Researcher: An isoleucine stands out in this site, sitting on a strand among glutamates. It belongs to a carboxypeptidase regulatory-like domain-containing protein from Flavobacteriales, possibly a single domain of it, and the binder is an 83-residue minibinder.

Target: MPMRFSCFLGLLLLALTSCYKSKPTSLRVEVKTISGSAVSGASVKVKGVPPDNTGNNLLLIDYEEATNGDGIAFFNLDGVYQPGQSGVAIVEVKALKTGLAAEEIVELKEEIDNRVELVLQ

Starting binder: SLNFKKLRPRILKDGTVIAEGLPLDKSIVGRLFRILVDGKFYIAILRRISTSAKMLFAYIDDNGNDRQEIIDLKDEPEVYYEQ

The two are predicted to dock like this:
């Protein structure tokens, strides 16, 4: 086979790998009162839930953000998934404001804007 | 014990979820349940329970793989708790 054909095939394979970029993964946490009013300045913590019996499926998720004026905390989760790790992450989301709290359990899906609502109790 | 009772959630007017005979809070984490997943029952351990009464279960599937399942009690799922 000519050397030029082999180089072309190698370049084509590299071009295919360069198109492998995934869409962003994010999480938006909306915090509300029982009456439905948005809560700004709430502390929101997101922590991964390690699966049992899976030493190789641990995703390191430990983030904290405050809610903005619309009651939303935004988390950029790009890079959470590493090559060779499982793609589904379960997280606990905890919100705190003025002695009130809420928790949720969320299954994060890759390449989408994940959304969850917490109602402070 | 192999005595399982059907969990019967009730949603109060303020959205709070309760169940007669079972506190729906962190005190039940680690207890055994029977849960329905894809038409089949599994014995599962409760790993987490949220403020809105979502439950995170861990079980072992038919192939021996560790699995987790989130079950929302507001959907009135078929879940049984150990008495």

Modeller: That is target Ile105, which with Val49 and Ile90 forms a hydrophobic patch beside the acidic Glu92, Glu103 and Glu104. All structures and outcomes here are computational predictions, with no measurement behind them.

Researcher: What happens when binder Lys54 and Leu56 both go to Phe?

Modeller: The design scores far below the start, which remains the baseline. In the starting binder, Lys54 lies against target Glu104, and Leu56, on the same strand, covers the hydrophobic patch. The variant has no reliable placement. Two rings may be too bulky here, and a charge suited to the acidic surface is gone.

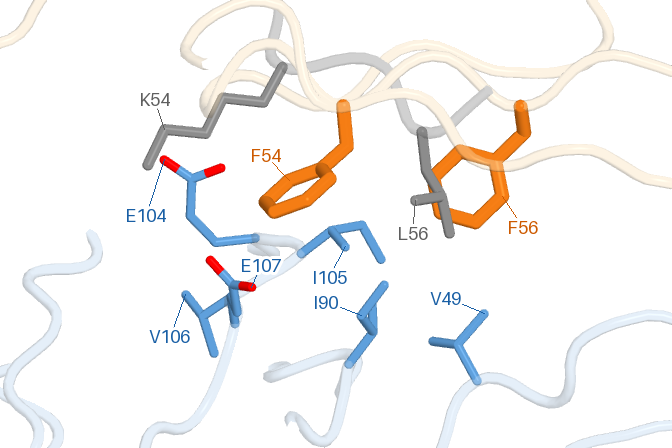
Binder Lys54 to Phe and Leu56 to Phe near target Val49, Ile90, Glu104 and Ile105, with old side chains gray, new ones orange and the target blue. Each close-up shows one of several predicted models, with close polar atoms joined by dashes; the text counts only contacts that most of the models share.

Researcher: And Arg48 to Lys with Ile70 to Ala?

Modeller: This pair is predicted to be beneficial and becomes the baseline. Lys48 keeps arginine's salt bridge to target Glu92 but packs against Val49 instead of Ile105. Ala70 also leaves Ile105, retaining Glu107. Binder Lys54 now rests on Ile105 and hydrogen-bonds to its backbone. Smaller side chains may let it settle closer, though neither replacement can be credited alone.

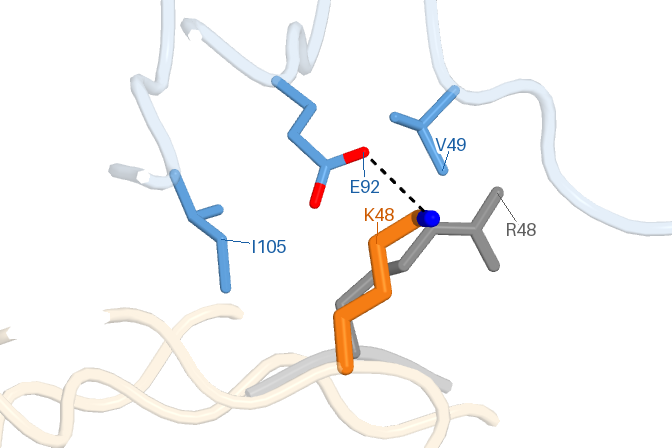
Binder Arg48 to Lys, with target Val49, Glu92 and Ile105.

Researcher: What about Lys54 to Asn and Met55 to Glu?

Modeller: They are predicted to destabilize the complex severely. Met55 only grazes target Ile105, whereas Lys54 engages both it and Glu104, and the variant finds no dependable position. Asparagine probably lacks lysine's reach, while glutamate adds negative charge near an acidic strand.

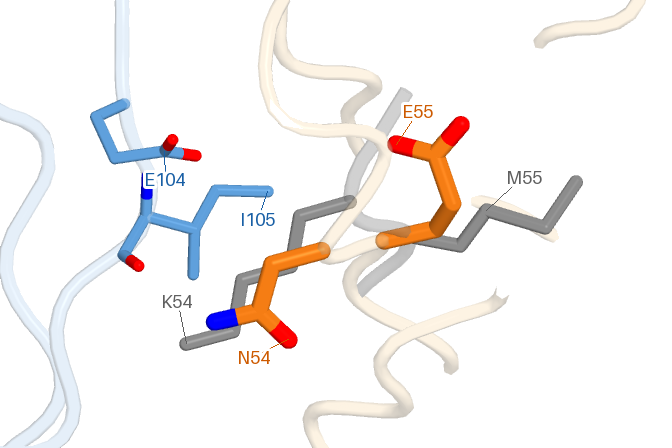
Binder Lys54 to Asn and Met55 to Glu, overlaid on the earlier pose beside target Glu104 and Ile105.

Researcher: Suppose Lys54 goes to Phe and Met55 to Ala.

Modeller: That lands far below the baseline, again with uncertain docking. Phenylalanine cannot donate a side-chain hydrogen bond or complement target Glu104. Losing the lysine is a plausible cause, though shrinking Met55 could also disturb the binder's strand.

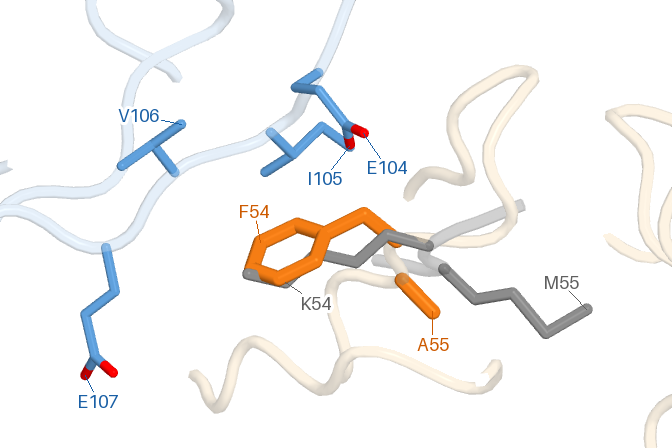
Binder Lys54 to Phe and Met55 to Ala, with target Glu104, Ile105, Val106 and Glu107.

Researcher: How do Leu56 to Trp and Gln68 to Ile fare?

Modeller: The prediction is strongly deleterious. In the baseline, Gln68 hydrogen-bonds to the backbone of target Val49 and lies against Pro51 and Ile90. The variant's arrangement is too uncertain to read contacts from, but tryptophan may overfill the space leucine occupies on the hydrophobic patch.

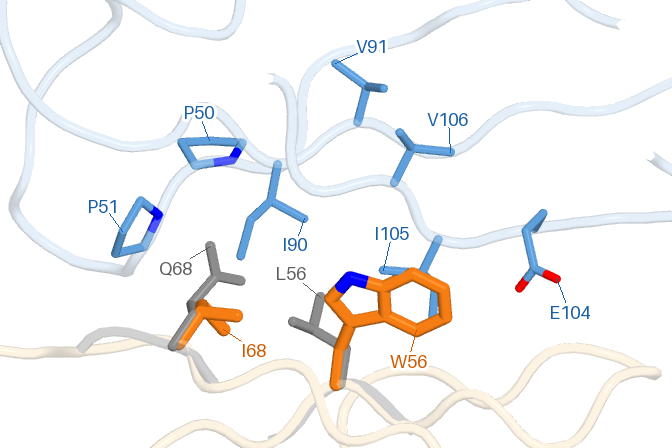
Binder Leu56 to Trp and Gln68 to Ile, overlaid on the earlier pose near target Pro51, Ile90 and Ile105.

Researcher: What comes of Lys26 to Gly with Asp66 to Asn?

Modeller: This design scores well below the baseline, a large drop. Gly26, in a binder loop, gives up the salt bridge to target Glu103. Asp66 packs against target Asp52 and Asn53 and hydrogen-bonds to the latter, while Asn66 merely brushes Pro51 and Asp52. Either loss could matter.

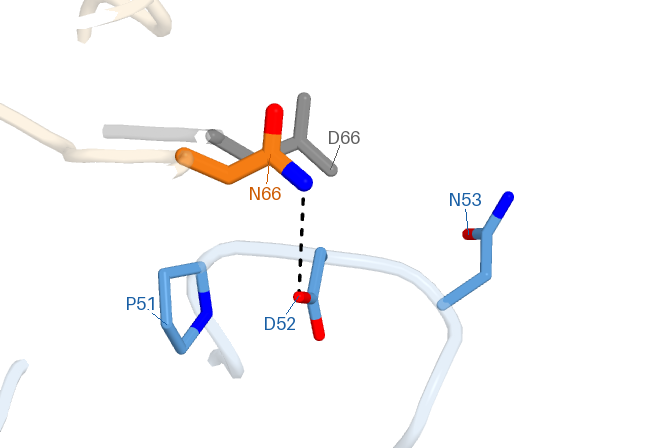
Binder Asp66 to Asn, with target Pro51, Asp52 and Asn53.

Researcher: And Lys26 to Leu with Arg47 to Ile?

Modeller: A major destabilization is predicted, and the binder has no convincing placement. Leucine cannot pair with target Glu103, and isoleucine cannot reproduce the hydrogen bond from Arg47's side chain to the Pro50 backbone. Removing two positive charges probably also suits this acidic target poorly.

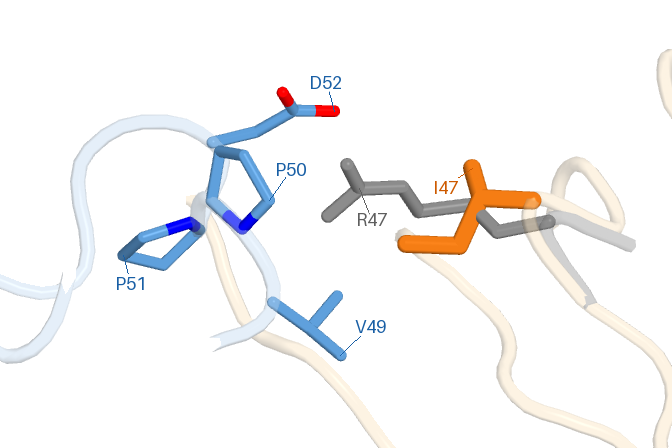
Binder Arg47 to Ile, with target Val49, Pro50, Pro51 and Asp52.

Researcher: What does Ile49 to Lys with Asp66 to Thr do?

Modeller: It is predicted to be highly deleterious. Binder Ile49 skims target Glu103 and Ile105, and the lysine only skims Glu103, forming no salt bridge. Thr66 trades the Asp52 and Asn53 contacts for packing on Pro51. Adding positive charge is evidently not enough, and lysine may also suit that strand position less well.

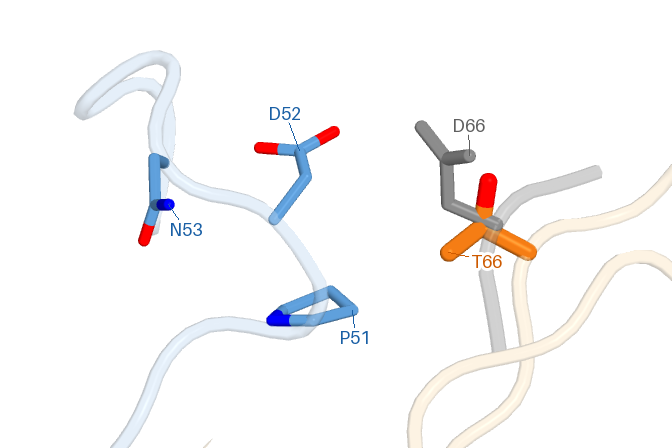
Binder Asp66 to Thr beside target Pro51, Asp52 and Asn53.

Researcher: Take Lys54 to Arg, Met55 to Leu, Leu56 to Val and Asp66 to Tyr together.

Modeller: The combination scores far below the baseline and yields no trustworthy docked structure. Arginine keeps the charge but changes the shape at target Glu104 and Ile105, valine has less reach over the patch, and tyrosine brings bulk to the Asn53 loop. Their effects cannot be separated.

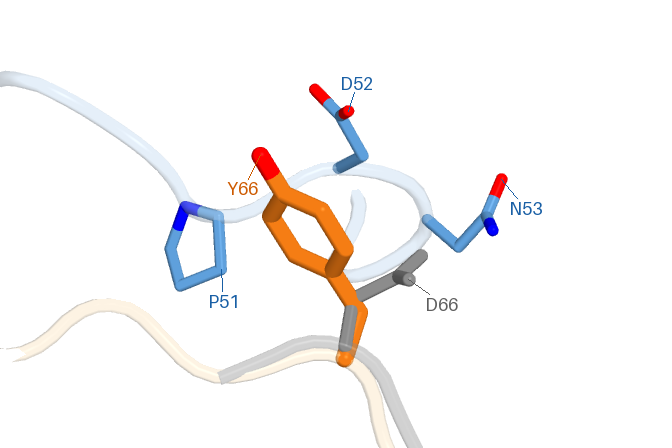
Binder Asp66 to Tyr, overlaid on the earlier pose near target Pro51, Asp52 and Asn53.

Researcher: What about Gln68 to Tyr and Ala70 to Ile?

Modeller: These are predicted to destabilize the complex. Tyr68 spreads over target Val49, Pro50, Pro51 and Ile90, with its hydrogen bond going to the Pro50 backbone instead of Val49. Ile70 shifts from Glu107 to Ile105. Meanwhile binder Arg47 loses its bond to Pro50 and Lys54 loses its hold on Ile105, so the larger residues appear to displace useful contacts.

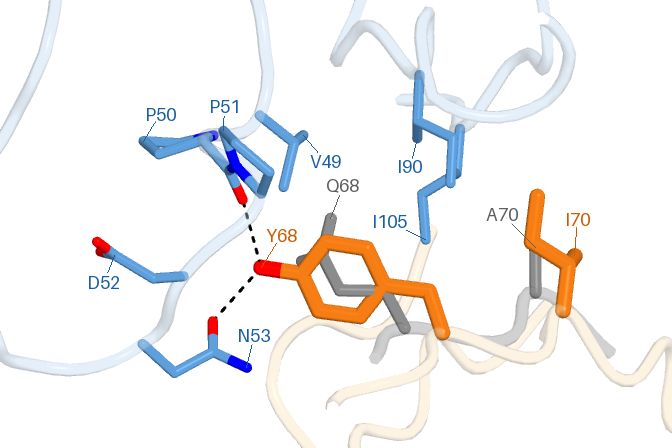
Binder Gln68 to Tyr and Ala70 to Ile, with target Val49, Pro50, Pro51, Ile90 and Ile105.

Researcher: And Lys48 to His with Leu56 to Trp?

Modeller: The result is far below the baseline, with the binder's position unresolved. Histidine, usually uncharged, is unlikely to keep the salt bridge to target Glu92. Still, every aromatic tried at binder position 56 accompanies a large drop, which points to crowding on the patch.

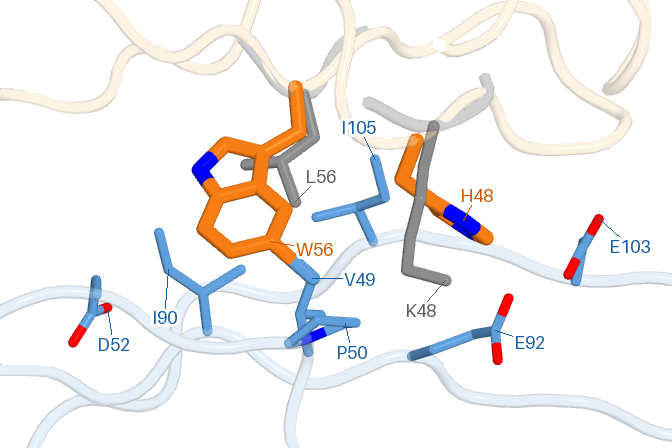
Binder Lys48 to His and Leu56 to Trp, with target Val49, Ile90, Glu92 and Ile105.

Researcher: How does Ser1 to Gly with Gln68 to Tyr turn out?

Modeller: It is predicted to be markedly deleterious. Neither residue at position 1 has a lasting contact. Tyr68 lies on target Val49 and Pro50, giving up glutamine's hydrogen bond and its packing on Pro51 and Ile90. Binder Arg47 again loses its Pro50 bond, making the ring the likelier cause.

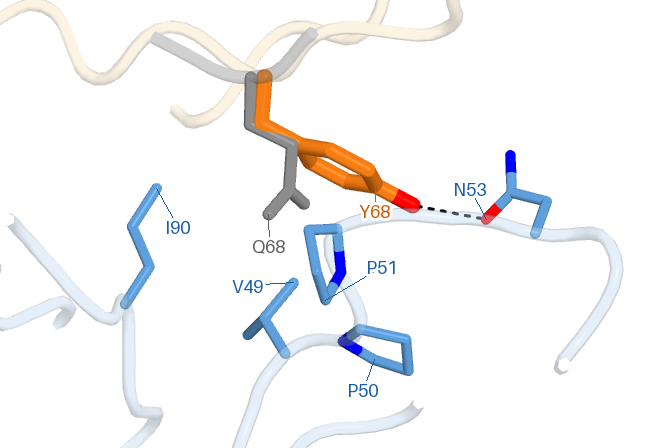
Binder Gln68 to Tyr, with target Val49, Pro50, Pro51 and Ile90.

Researcher: What happens with Lys48 to Asn and Asn65 to Ile?

Modeller: The design scores above the baseline and takes its place. Asn48 exchanges the salt bridge and Val49 packing for hydrogen bonds to target Glu92 and Glu103, although binder Lys54 slips off Glu104. A short amide bridging the carboxylates may outweigh a charge. Position 65 makes no steady contact either way, but isoleucine could help the binder's strand.

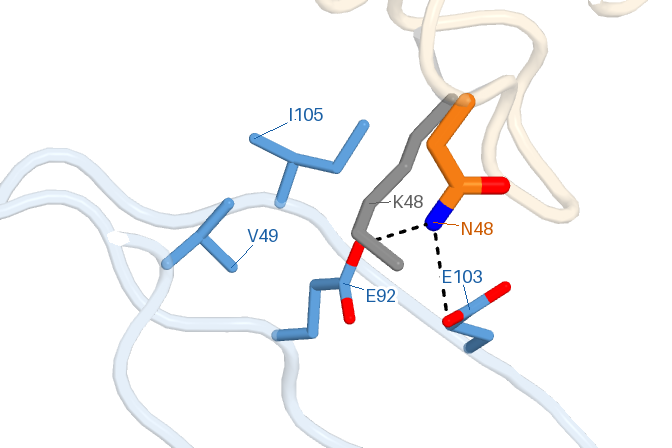
Binder Lys48 to Asn, with target Val49, Glu92, Glu103 and Ile105.

Researcher: And Arg47 to Lys with Met55 to Leu?

Modeller: That pair is predicted to be deleterious. Lys47 loses the bond to the target Pro50 backbone, while Leu55 grazes Ile105 just as methionine does. Binder Asp66 gains packing on Asn53, but Thr51 leaves Ala102, and Gln68 loses its Val49 bond and Pro51 contact. Arginine's longer reach may matter beyond its charge.

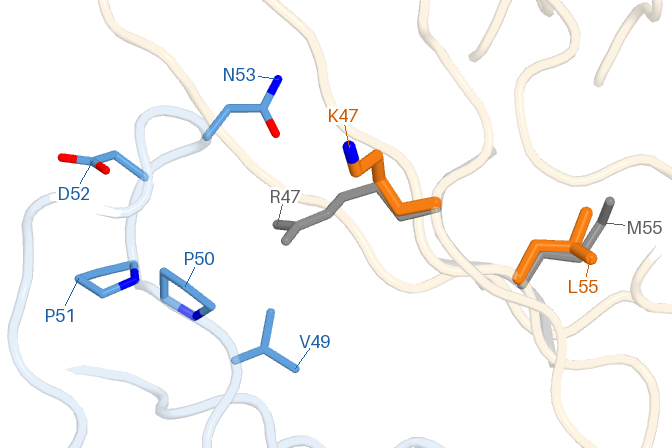
Binder Arg47 to Lys and Met55 to Leu, with target Val49, Pro50, Pro51 and Asp52.

Researcher: What about Leu7 to Met, Arg10 to Lys, Ser52 to Gln and Gln68 to Leu?

Modeller: Together they are predicted to stabilize the complex, giving a new baseline. Positions 7 and 10 have no persistent target contacts. Gln52, in a binder loop, keeps serine's hydrogen bond to target Glu104 and reaches the backbones of Glu117 and Val119. Leu68 gives up a hydrogen bond but packs on Val49, Pro51 and Ile90, a nonpolar surface suited to it. Binder Lys54 regains Glu104, while Thr51 leaves Gln121. Positions 52 and 68 are the likely contributors, though neither is isolated.

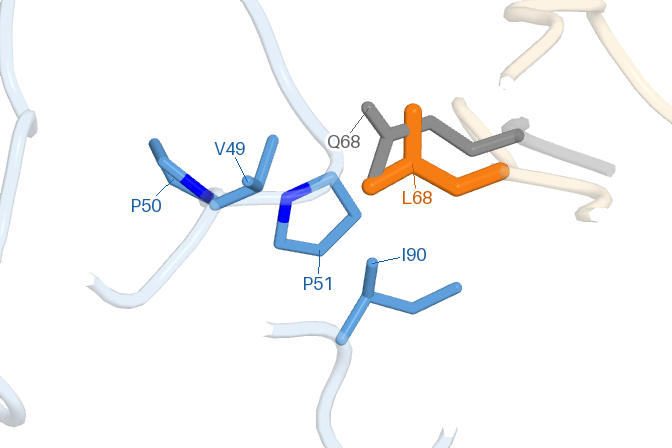
Binder Gln68 to Leu, with target Val49, Pro50, Pro51 and Ile90.

Researcher: And Gln52 to Ser, Asp66 to Glu, Leu68 to Tyr and Ala70 to Ile?

Modeller: This scores below the baseline. Ser52 holds only target Glu104, Glu66 loses Asp52, and Tyr68 trades Pro51 and Ile90 for Pro50. Ile70 adds packing on Ile90 and Ile105, and binder Asn48 and Thr51 pick up Ile105 and Gln121, respectively. Yet Lys54 loses its Ile105 contacts, which it also lacks in the other docked designs with Ile70, suggesting competition for that spot.

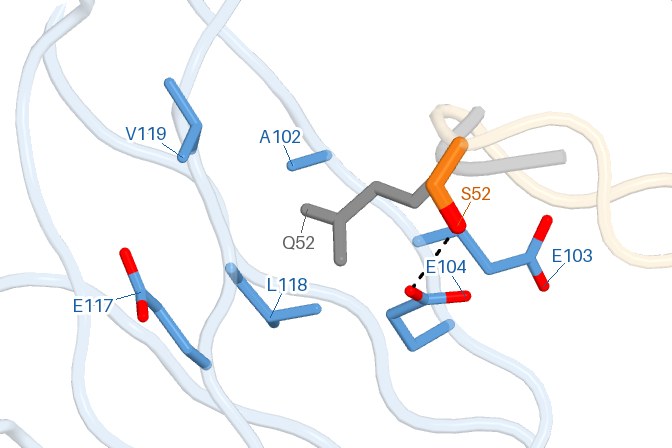
Binder Gln52 to Ser, with target Glu104, Glu117, Leu118 and Val119.

Researcher: Which design is best overall?

Modeller: The one combining Leu7 to Met, Arg10 to Lys, Arg48 to Asn, Ser52 to Gln, Asn65 to Ile, Gln68 to Leu and Ile70 to Ala. It scores far above the start, and its interface is predicted with confidence.

Final binder: SLNFKKMRPKILKDGTVIAEGLPLDKSIVGRLFRILVDGKFYIAILRNISTQAKMLFAYIDDNGIDRLEAIDLKDEPEVYYEQ

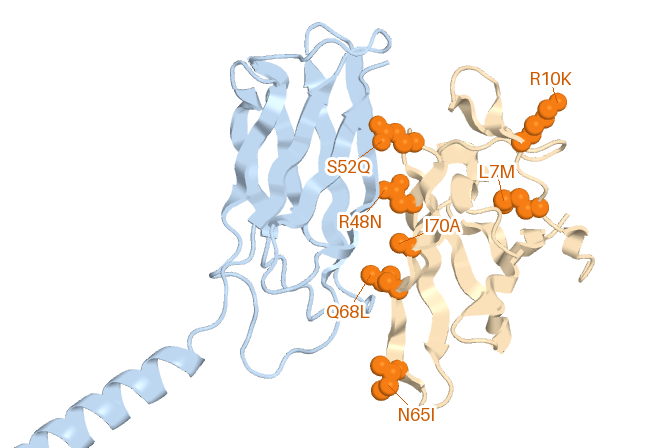
The whole final complex, with the target pale blue, the binder pale orange and side chains that differ from the start as orange spheres.

Researcher: So what does this target want from a binder?

Modeller: The predictions favor medium-sized aliphatic side chains on the hydrophobic patch, with binder Leu56 over target Val49, Ile90 and Ile105, and Leu68 extending to Pro51. A small residue at 70 seems to leave room for Lys54 to pack on Ile105 and bond to its backbone.

Around the patch, they favor well-placed hydrogen-bond donors: binder Lys26 for target Glu103, Asn48 between Glu92 and Glu103, Ser50 for Glu104, and Gln52 reaching from Glu104 to the Glu117 and Val119 backbones. Binder Thr51 pairs backbone to backbone with target Glu103.

They disfavor aromatics at binder positions 54, 56 and 68, isoleucine at 70, and replacing Lys26, Arg47, Lys54 or Asp66. Since these replacements all come in combinations, each preference is an inference.